Fitting an antibody to a DUF5615 protein

A phenylalanine on the target's last strand draws side chains from two antibody loops, while a third loop hydrogen-bonds to its backbone. The target is a DUF5615 domain-containing protein from Planctomycetota, and the binder is an antibody Fv. Every structure and outcome here is a prediction, with no measured affinity behind it.

Target sequence: MRTVIRFHLDENMPKAVAEGLRLRGRDVTTTNEVGLLGASDPEQLSFAHKNGRVIVTQDDDLLTLAAEGSEHSGIVFWTAKRAMGQLIKELDALCYELSAKDMLGQIRFL

Starting antibody: VH: QVQLVQSGAEMKKPGASVKVSCKASGYTFKHHIMHWVRQAPGQGLEWMGWIYPKIGLPNYAQKFQDWVTMTRDTSINTAYMELRLRSDDTAVYYCARAQNRGLFYTIADWGQGTLVTVSS VL: DIQMTQSPSFLSASVGDRVTITCRASQGISSFLAWYQQKPGKAPKLLIYAASTLERGVPSRFGGSGSGTEFTLTISSLQPEDFATYYCQQVFKNPYTFGPGTKVEIK

The predicted pose of the binder on its target:
């Protein structure tokens, strides 16, 4: 059974990324919407993992937590070298190309 | 023009360690993943892992996790791979820079390779 | 881990021949497949990425096709400089495994 990727965007991600993904029918949560503003990086990573969501972030500390052994359902790290519209298109394409299972424990740089 | 220049050949005994360097130029070193790949004589290519130089974050193939350490020095644009050697670790060791082509990740820029010979 | 296989392991061919090399993945990898050429004593050279996209500067006689689990590299008219070993690599998920290689020799 193939499960489509669902996203969680941290508070540093532009609102337009969530909006653009939703316009394409993607399931997205944001830190603000789930009441996690001010939450620590471990809390955000734990929330995303518990909910089977791939976290989209620009925060290096989340990468460090993953390297230190924190479990996660996938991390997409945005290097900010890409225009926001390109990021939205690539996250959408990611859902088409990979399942949620394929992203477990994976880190992708976009 | 991207260049990756590796340190010279090494001859070592089992139980010693080797530290291979890979000096980068022609791009912003800290922003691009660096891979390490090895090739035993007469054998195929074997992926060892990568390092994200901005924060020094490595990701190792499980086979190498207890034996390899990947580091970098961003002040001199240099990546390092250190390996605790066993007799079957004779190989050419390559560094290679990732290029981000959207979702389709590529490894296009390779160093010249460093031969590490392990002999008793 | 995703295991990659290649066939044939070795082939002997003449200049001008059409050559086809197959790469198989142990699970679906969509189009996340690269092809490399390696000559003795040299680093691998990227030929094709995204299964079918030619890297800049690679001659048009090289082509790639496939998706999912089965991929091919084709050289439409073999040239003297094409005698080398060819590797596929999946870049779908870590660890980014290589195929075992296909050695192409002159007949």
């Amino acid at each position: 059974m193939r499960t489509v990727i669902r996203f969680h965007l941290d508070e540093n991600m532009p609102k337009a990324v969530a909006e653009g993904l939703r316009l394409r029918g993607r399931d997205v949560t944001t830190t603000n919407e789930v009441g996690l503003l001010g939450a620590s990086d471990p809390e955000q990573l734990s929330f995303a993992h518990k909910n089977g969501r791939v976290i989209v972030t620009q925060d290096d500390d989340l990468l460090t937590l993953a390297a230190e052994g924190s479990e996660h359902s996938g991390i997409v790290f945005w290097t900010a070298k890409r225009a926001m519209g390109q990021l939205i298109k690539e996250l959408d394409a990611l859902c088409y190309e990979l399942s949620a299972k394929d992203m477990l424990g994976q880190i992708r740089f976009l | 023009q991207v260049q990756l220049v590796q340190s010279g050949a090494e001859m070592k005994k089992p139980g010693a360690s080797v530290k291979v360097s890979c000096k980068a130029s022609g791009y912003t070193f800290k922003h691009h993943i660096m891979h390490w790949v090895r090739q035993a004589p007469g054998q195929g290519l074997e992926w060892m892992g990568w390092i994200y130089p901005k924060i020094g974050l490595p990701n190792y193939a499980q086979k190498f996790q207890d034996w390899v350490t990947m580091t970098r020095d961003t002040s001199i644009n240099t990546a390092y791979m250190e390996l605790r050697l066993r007799s079957d670790d004779t190989a050419v060791y390559y560094c290679a820079r990732a290029q981000n082509r959207g979702l389709f990740y590529t490894i296009a820029d390779w160093g010249q390779g460093t031969l590490v010979t392990v002999s008793s | 881990d995703i295991q990659m296989t290649q066939s044939p392991s070795f082939l002997s061919a003449s200049v001008g021949d059409r050559v086809t090399i197959t790469c198989r993945a142990s699970q679906g990898i969509s189009s996340f497949l690269a092809w490399y050429q390696q000559k003795p004593g040299k680093a691998p050279k990227l030929l094709i990425y995204a299964a079918s996209t030619l890297e800049r500067g690679v001659p048009s006689r090289f082509g790639g096709s496939g998706s999912g689990t089965e991929f091919t590299l084709t050289i439409s008219s073999l040239q003297p400089e094409d005698f080398a070993t060819y590797y596929c690599q999946q870049v779908f998920k870590n660890p980014y495994t290589f195929g075992p290689g296909t050695k192409v020799e002159i007949k």

Numbering runs sequentially along each chain, which makes that phenylalanine target Phe109. Each design is built on and compared with the current lead, initially the starting antibody.

Design 1 combines heavy-chain I55L with light-chain F32Y. The isoleucine rests against target Asp60 and Leu63, the phenylalanine against target Glu97 and Leu98. Predicted affinity decreases sharply. The antibody cannot be placed reliably on the target, so no contacts show which of these conservative mutations is responsible.

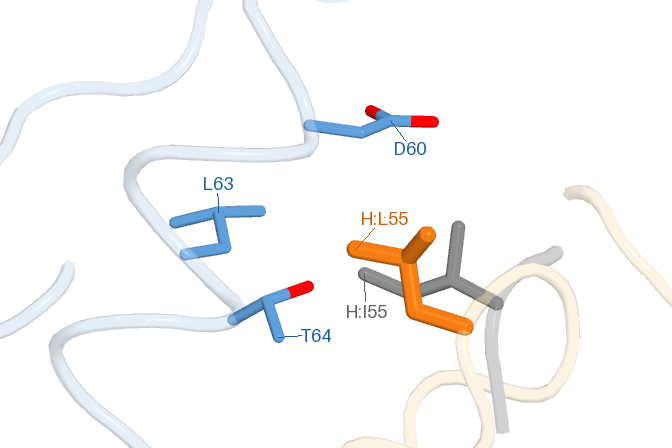
Heavy-chain I55L, with the old side chain gray, the new one orange, and target Asp60, Leu63 and Thr64 blue. These views use one predicted model apiece and draw its polar contacts as dashes; a bond that most other predictions lack is treated as absent in the text.

Design 2 is heavy-chain H31D/L103K. The histidine touches target Lys81, and the leucine lies along a target helix at Ala93, Leu94 and Glu97. The modelled interaction gets weaker. The aspartate forms a salt bridge with target Lys81 and the lysine with target Glu97, but the nonpolar helix contacts and several hydrogen bonds disappear. The charge pairs probably cannot repay those losses.

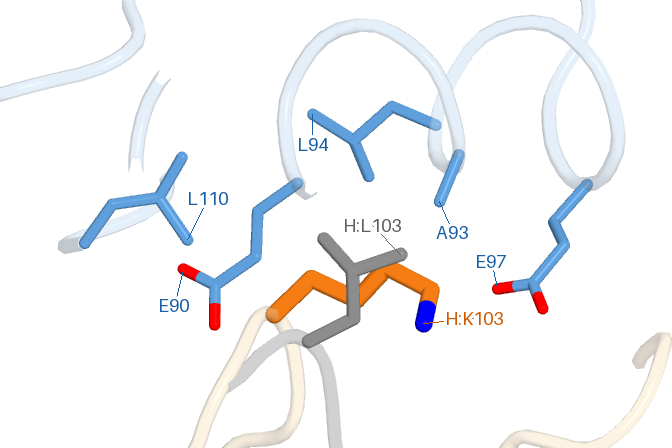
Heavy-chain L103K beside target Ala93, Leu94 and Glu97.

Design 3, heavy-chain N100R, replaces an asparagine that hydrogen-bonds to target Arg82 and the Phe109 backbone. Predicted affinity is about the same, and the mutation is not kept. Arginine retains the backbone bond and pairs with target Glu90, but repulsion from target Arg82 may cancel the benefit.

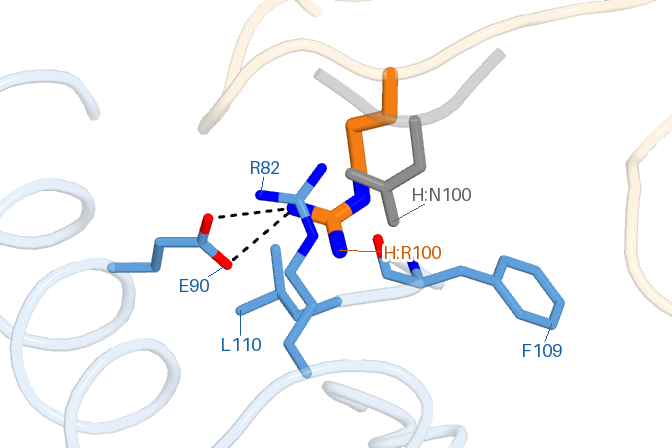
Heavy-chain N100R among target Arg82, Glu90 and Phe109.

In design 4, heavy-chain I55E/L57I changes two residues that share target Leu63, the first also touching Asp60 and the second Ala67. The modelled interface deteriorates. Glutamate loses target Leu63 and sits near the negative Asp60, while the new isoleucine misses Ala67. Repulsion and reduced packing are both plausible causes.

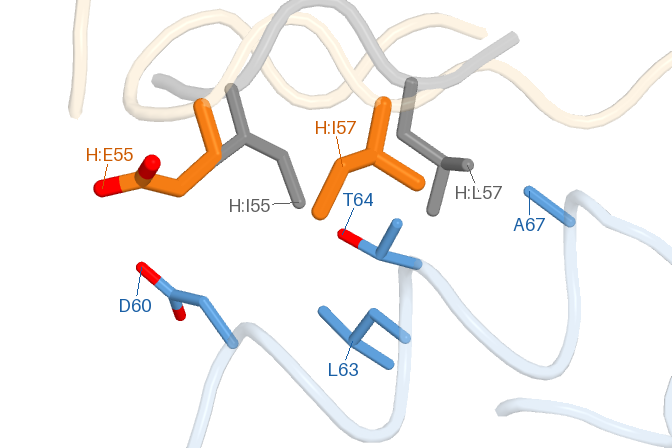
Heavy-chain I55E/L57I with target Asp60, Leu63 and Ala67.

Design 5, light-chain F32R, exchanges the ring lying on target Glu97 and Leu98 for a positive side chain. It is disfavored by the calculation. Arginine pairs with target Glu97 but leaves Leu98 and approaches the positive Arg108, and the antibody shifts. Covering the leucine seems more valuable than matching the acid.

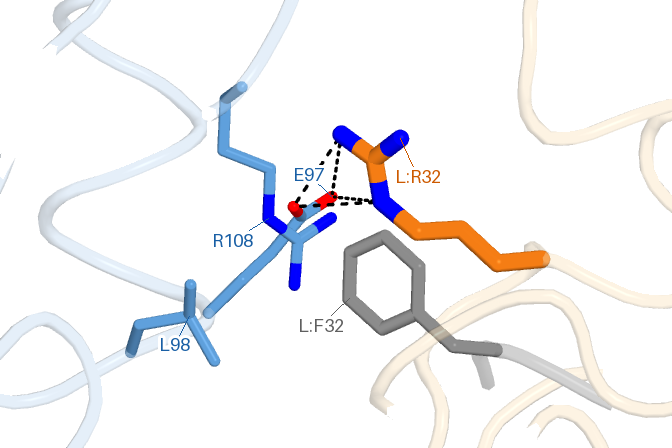
Light-chain F32R near target Glu97, Leu98 and Arg108.

Design 6 carries heavy-chain H31R/I55F, altering the histidine on target Lys81 and the isoleucine on target Asp60 and Leu63. The modelled interaction gets much weaker. Arginine only grazes the target. Phenylalanine reaches target Phe77, but heavy-chain Tyr52 loses that contact and heavy-chain Lys54 loses its salt bridge to target Asp60. The ring may crowd its neighbors, though the arginine could also contribute.

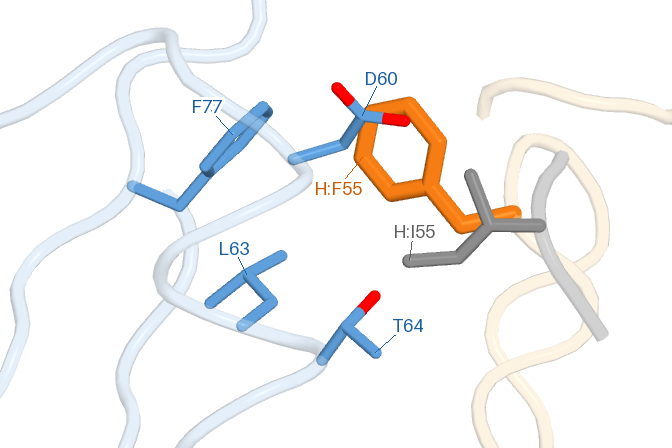
Heavy-chain I55F with target Asp60, Leu63 and Phe77.

Design 7 is heavy-chain Y52V/G102P. The tyrosine spans target Leu63, Phe77 and Phe109, whereas the glycine just brushes target Arg82, Glu90 and Leu110. The pair is predicted to be very harmful, and no dependable binding geometry emerges. Valine may be too small for the hydrophobic patch, or proline may distort its loop.

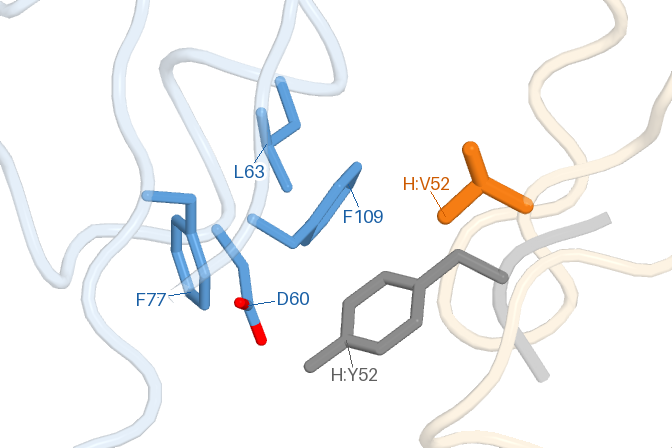
Heavy-chain Y52V facing target Leu63, Phe77 and Phe109.

Design 8, light-chain K93T, shortens a side chain that lies against target Gln106. Predicted affinity decreases. Threonine hardly reaches the target, and neighboring light-chain Asn94 loses its backbone hydrogen bond to target Gln106. The long lysine may help seat this loop.

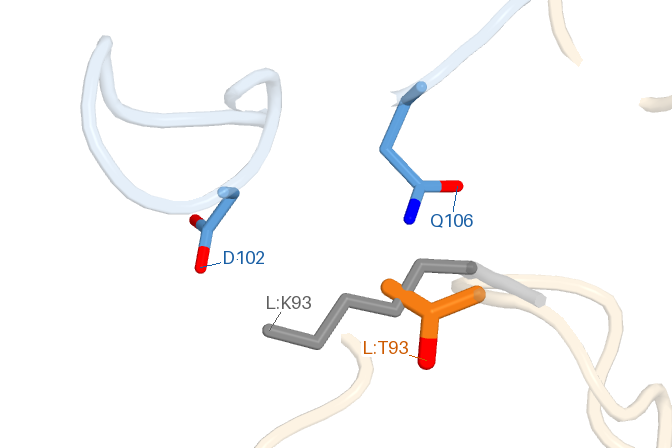
Light-chain K93T near target Asp102 and Gln106.

Design 9, heavy-chain I33L/G102R, changes the isoleucine on target Phe109 and the glycine that skims target Glu90. The calculation disfavors it. Leucine stays on the ring, and arginine forms salt bridges with target Glu90 and Glu97. However, hydrogen bonds to target Lys81 and Arg82 vanish, as does packing on Ala93, perhaps because the loop must accommodate more bulk.

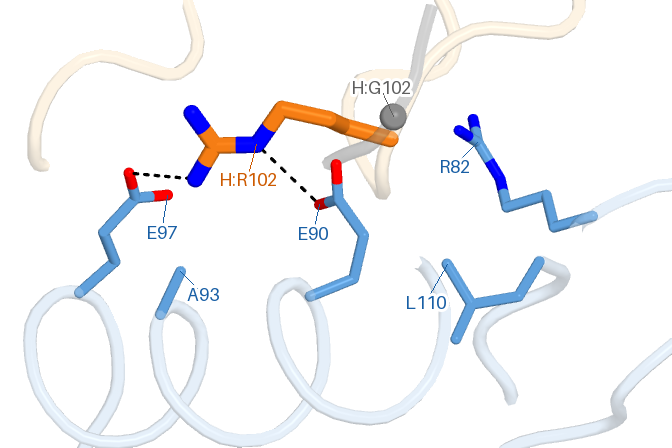
Heavy-chain G102R among target Arg82, Glu90, Ala93 and Glu97.

Design 10 makes heavy-chain I33L alone, again at the contact with target Phe109. Predicted affinity increases, and this becomes the current lead. Leucine touches the same ring, but heavy-chain Leu103 gains a backbone hydrogen bond to target Arg108 and heavy-chain Tyr105 bonds to the target Phe109 backbone, while a bond to target Arg82 is lost. Different branching may let the neighboring loop settle against the strand. The comparison also points to G102R as the liability in design 9.

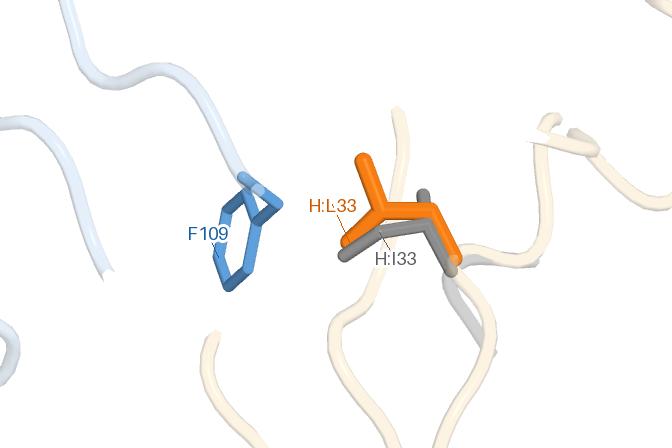
Heavy-chain I33L against target Phe109.

Design 11 adds heavy-chain I55V/G102K, at the isoleucine on target Asp60 and Leu63 and the glycine near target Glu90. The modelled interface deteriorates severely, leaving no trustworthy arrangement to inspect. Proline, arginine and lysine in place of this glycine have all accompanied losses, suggesting that its small size or flexibility matters.

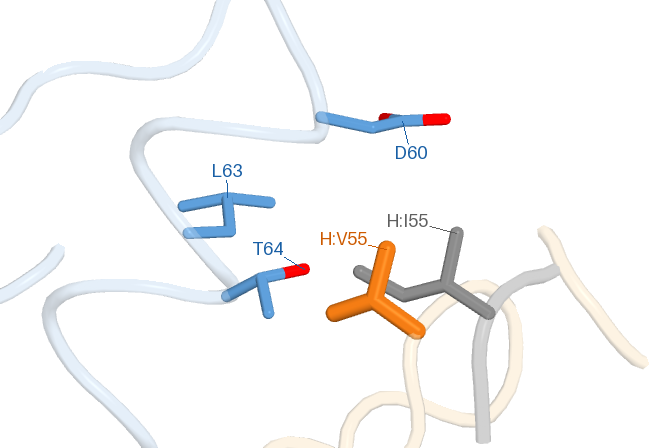
Heavy-chain I55V with target Asp60, Leu63 and Thr64.

Design 12, heavy-chain N100G/L103A, trims the asparagine bonded to the target Phe109 backbone and the leucine on target Glu90, Ala93, Leu94 and Glu97. There is a large decrease in predicted affinity. Both small residues make only glancing contact, and the antibody shifts, losing packing on target Leu63 and Gln106. One or both original side chains probably anchor it.

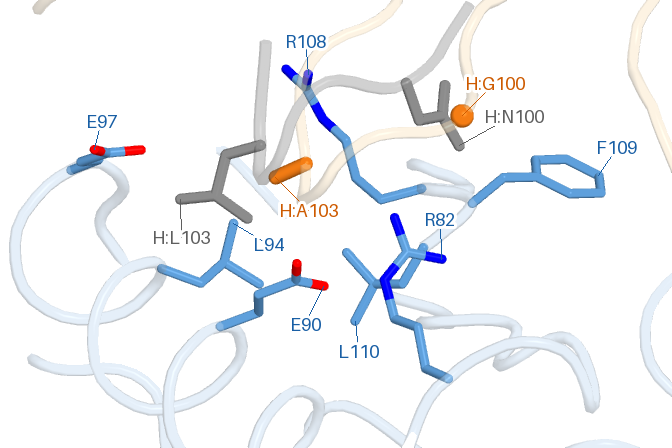
Heavy-chain N100G/L103A near target Arg82, Leu94 and Phe109.

Design 13 joins heavy-chain I55T, at the contact with target Asp60 and Leu63, to light-chain F92L, where the ring covers target Leu98 and Asp102. The combination is strongly disfavored by the calculation. Threonine loses target Leu63 and leucine loses target Asp102, so thinner packing in either place could be responsible.

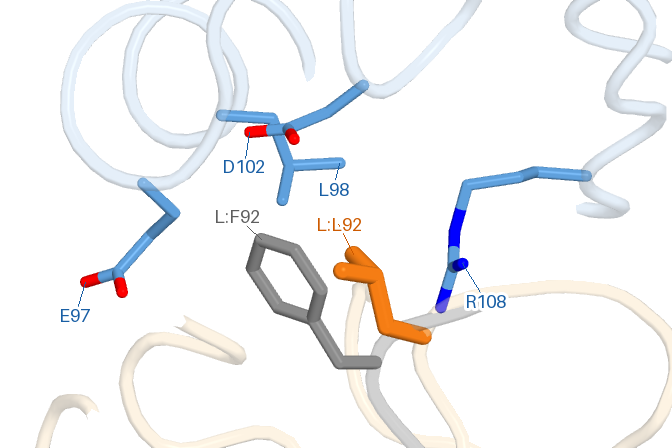
Light-chain F92L beside target Leu98, Asp102 and Arg108.

Design 14 changes only that ring over target Leu98 and Asp102, through light-chain F92V. The modelled interaction gets weaker. Valine keeps target Leu98 and the backbone hydrogen bond to target Arg108, but target Asp102 loses both this packing and its salt bridge with light-chain Lys93. The ring's reach appears to matter.

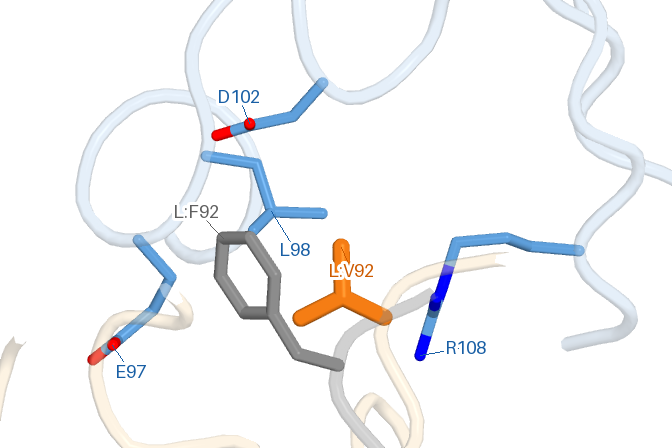
Light-chain F92V with target Leu98, Asp102 and Arg108.

Design 15 is heavy-chain H31D alone, replacing the histidine on target Lys81. It is predicted to be harmless but no real help, and the current lead stands. A salt bridge to target Lys81 appears while the one to target Asp102 disappears, possibly an even trade. This suggests that L103K drove the loss in design 2, although the backgrounds differ.

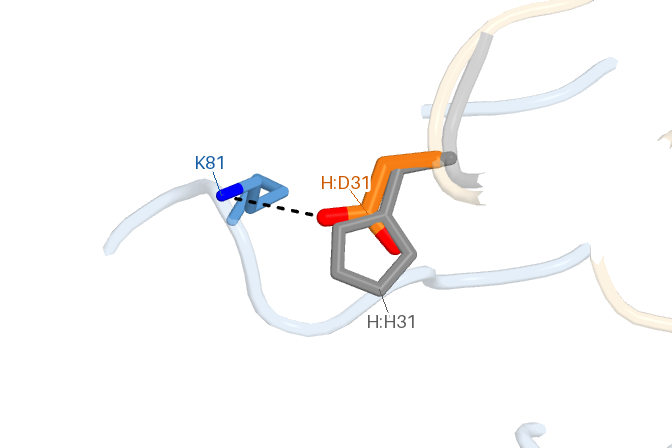
Heavy-chain H31D next to target Lys81.

Design 16, heavy-chain W50M, replaces a tryptophan pressed against target Phe109. The modelled interface deteriorates. Methionine finds no consistent partner, and light-chain contacts with target Asp102 and Gln106 are lost too. The broad, rigid indole probably supports the neighboring light-chain loop as well as its own contact.

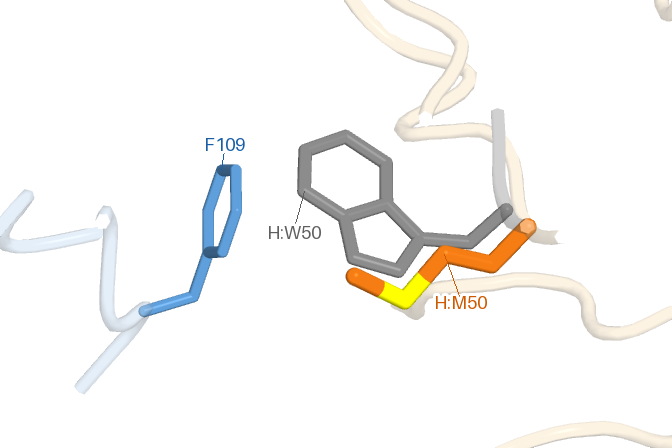
Heavy-chain W50M beside target Phe109.

Design 17 combines heavy-chain L103I with light-chain S30K. The leucine lies on the target helix from Glu90 to Glu97, and the serine hydrogen-bonds to target Glu97. The modelled interaction gets stronger, and both mutations enter the current lead. Isoleucine preserves the helix packing, though not the backbone bond to target Arg108. Lysine takes over the salt bridge to target Asp102 from light-chain Lys93, despite nearby target Arg2. A new charge pair with packing intact may explain the gain, but neither mutation is tested alone.

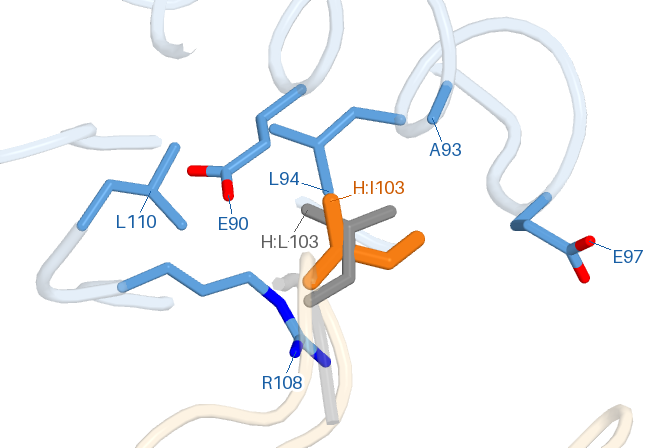
Heavy-chain L103I along target Glu90, Ala93, Leu94 and Glu97.

Design 18, light-chain N94T, alters a residue with a backbone hydrogen bond to target Gln106. Predicted affinity is essentially unchanged, so the asparagine stays. Threonine makes only faint contact, suggesting that this bond alone contributes little.

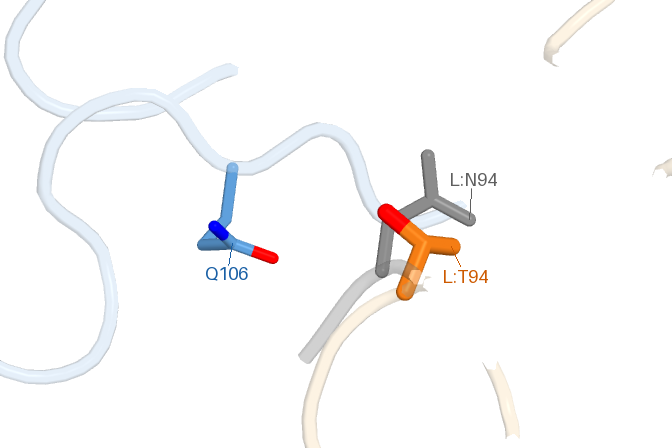
Light-chain N94T near target Gln106.

The best design overall is design 17, which carries heavy-chain I33L/L103I and light-chain S30K. Its interface is modelled with confidence, and its predicted affinity exceeds that of the start.

Final antibody: VH: QVQLVQSGAEMKKPGASVKVSCKASGYTFKHHLMHWVRQAPGQGLEWMGWIYPKIGLPNYAQKFQDWVTMTRDTSINTAYMELRLRSDDTAVYYCARAQNRGIFYTIADWGQGTLVTVSS VL: DIQMTQSPSFLSASVGDRVTITCRASQGIKSFLAWYQQKPGKAPKLLIYAASTLERGVPSRFGGSGSGTEFTLTISSLQPEDFATYYCQQVFKNPYTFGPGTKVEIK

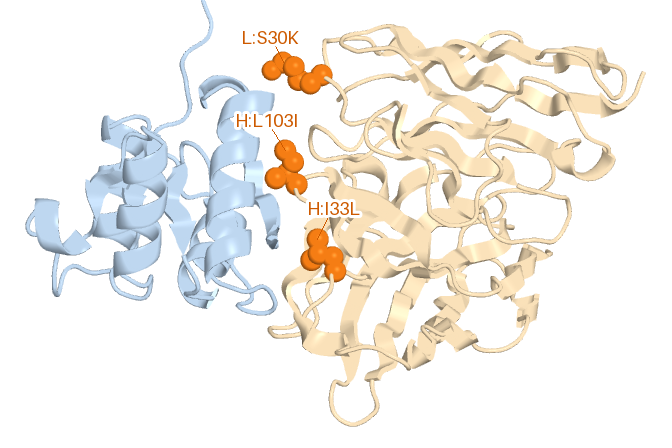
The final complex, with the target pale blue, the antibody pale orange and the mutated side chains as orange spheres.

Against this target, the predictions favor closely fitted nonpolar contacts. Heavy-chain Leu33 and the large aromatics Trp50 and Tyr52 surround target Phe109, while heavy-chain Asn100 bonds to its backbone. Aliphatic heavy-chain Ile55 and Leu57 cover target Leu63; every replacement of that isoleucine accompanies a predicted loss, though always alongside another mutation. Heavy-chain position 103 suits a leucine or isoleucine against the helix, and light-chain Phe32 and Phe92 supply rings over target Leu98.

Charge is favored where it leaves this packing intact, as with heavy-chain Lys54 at target Asp60 and light-chain Lys30 at target Asp102. The calculations argue against shrinking the aromatics, replacing heavy-chain Gly102, or giving up a hydrophobic contact to gain a salt bridge.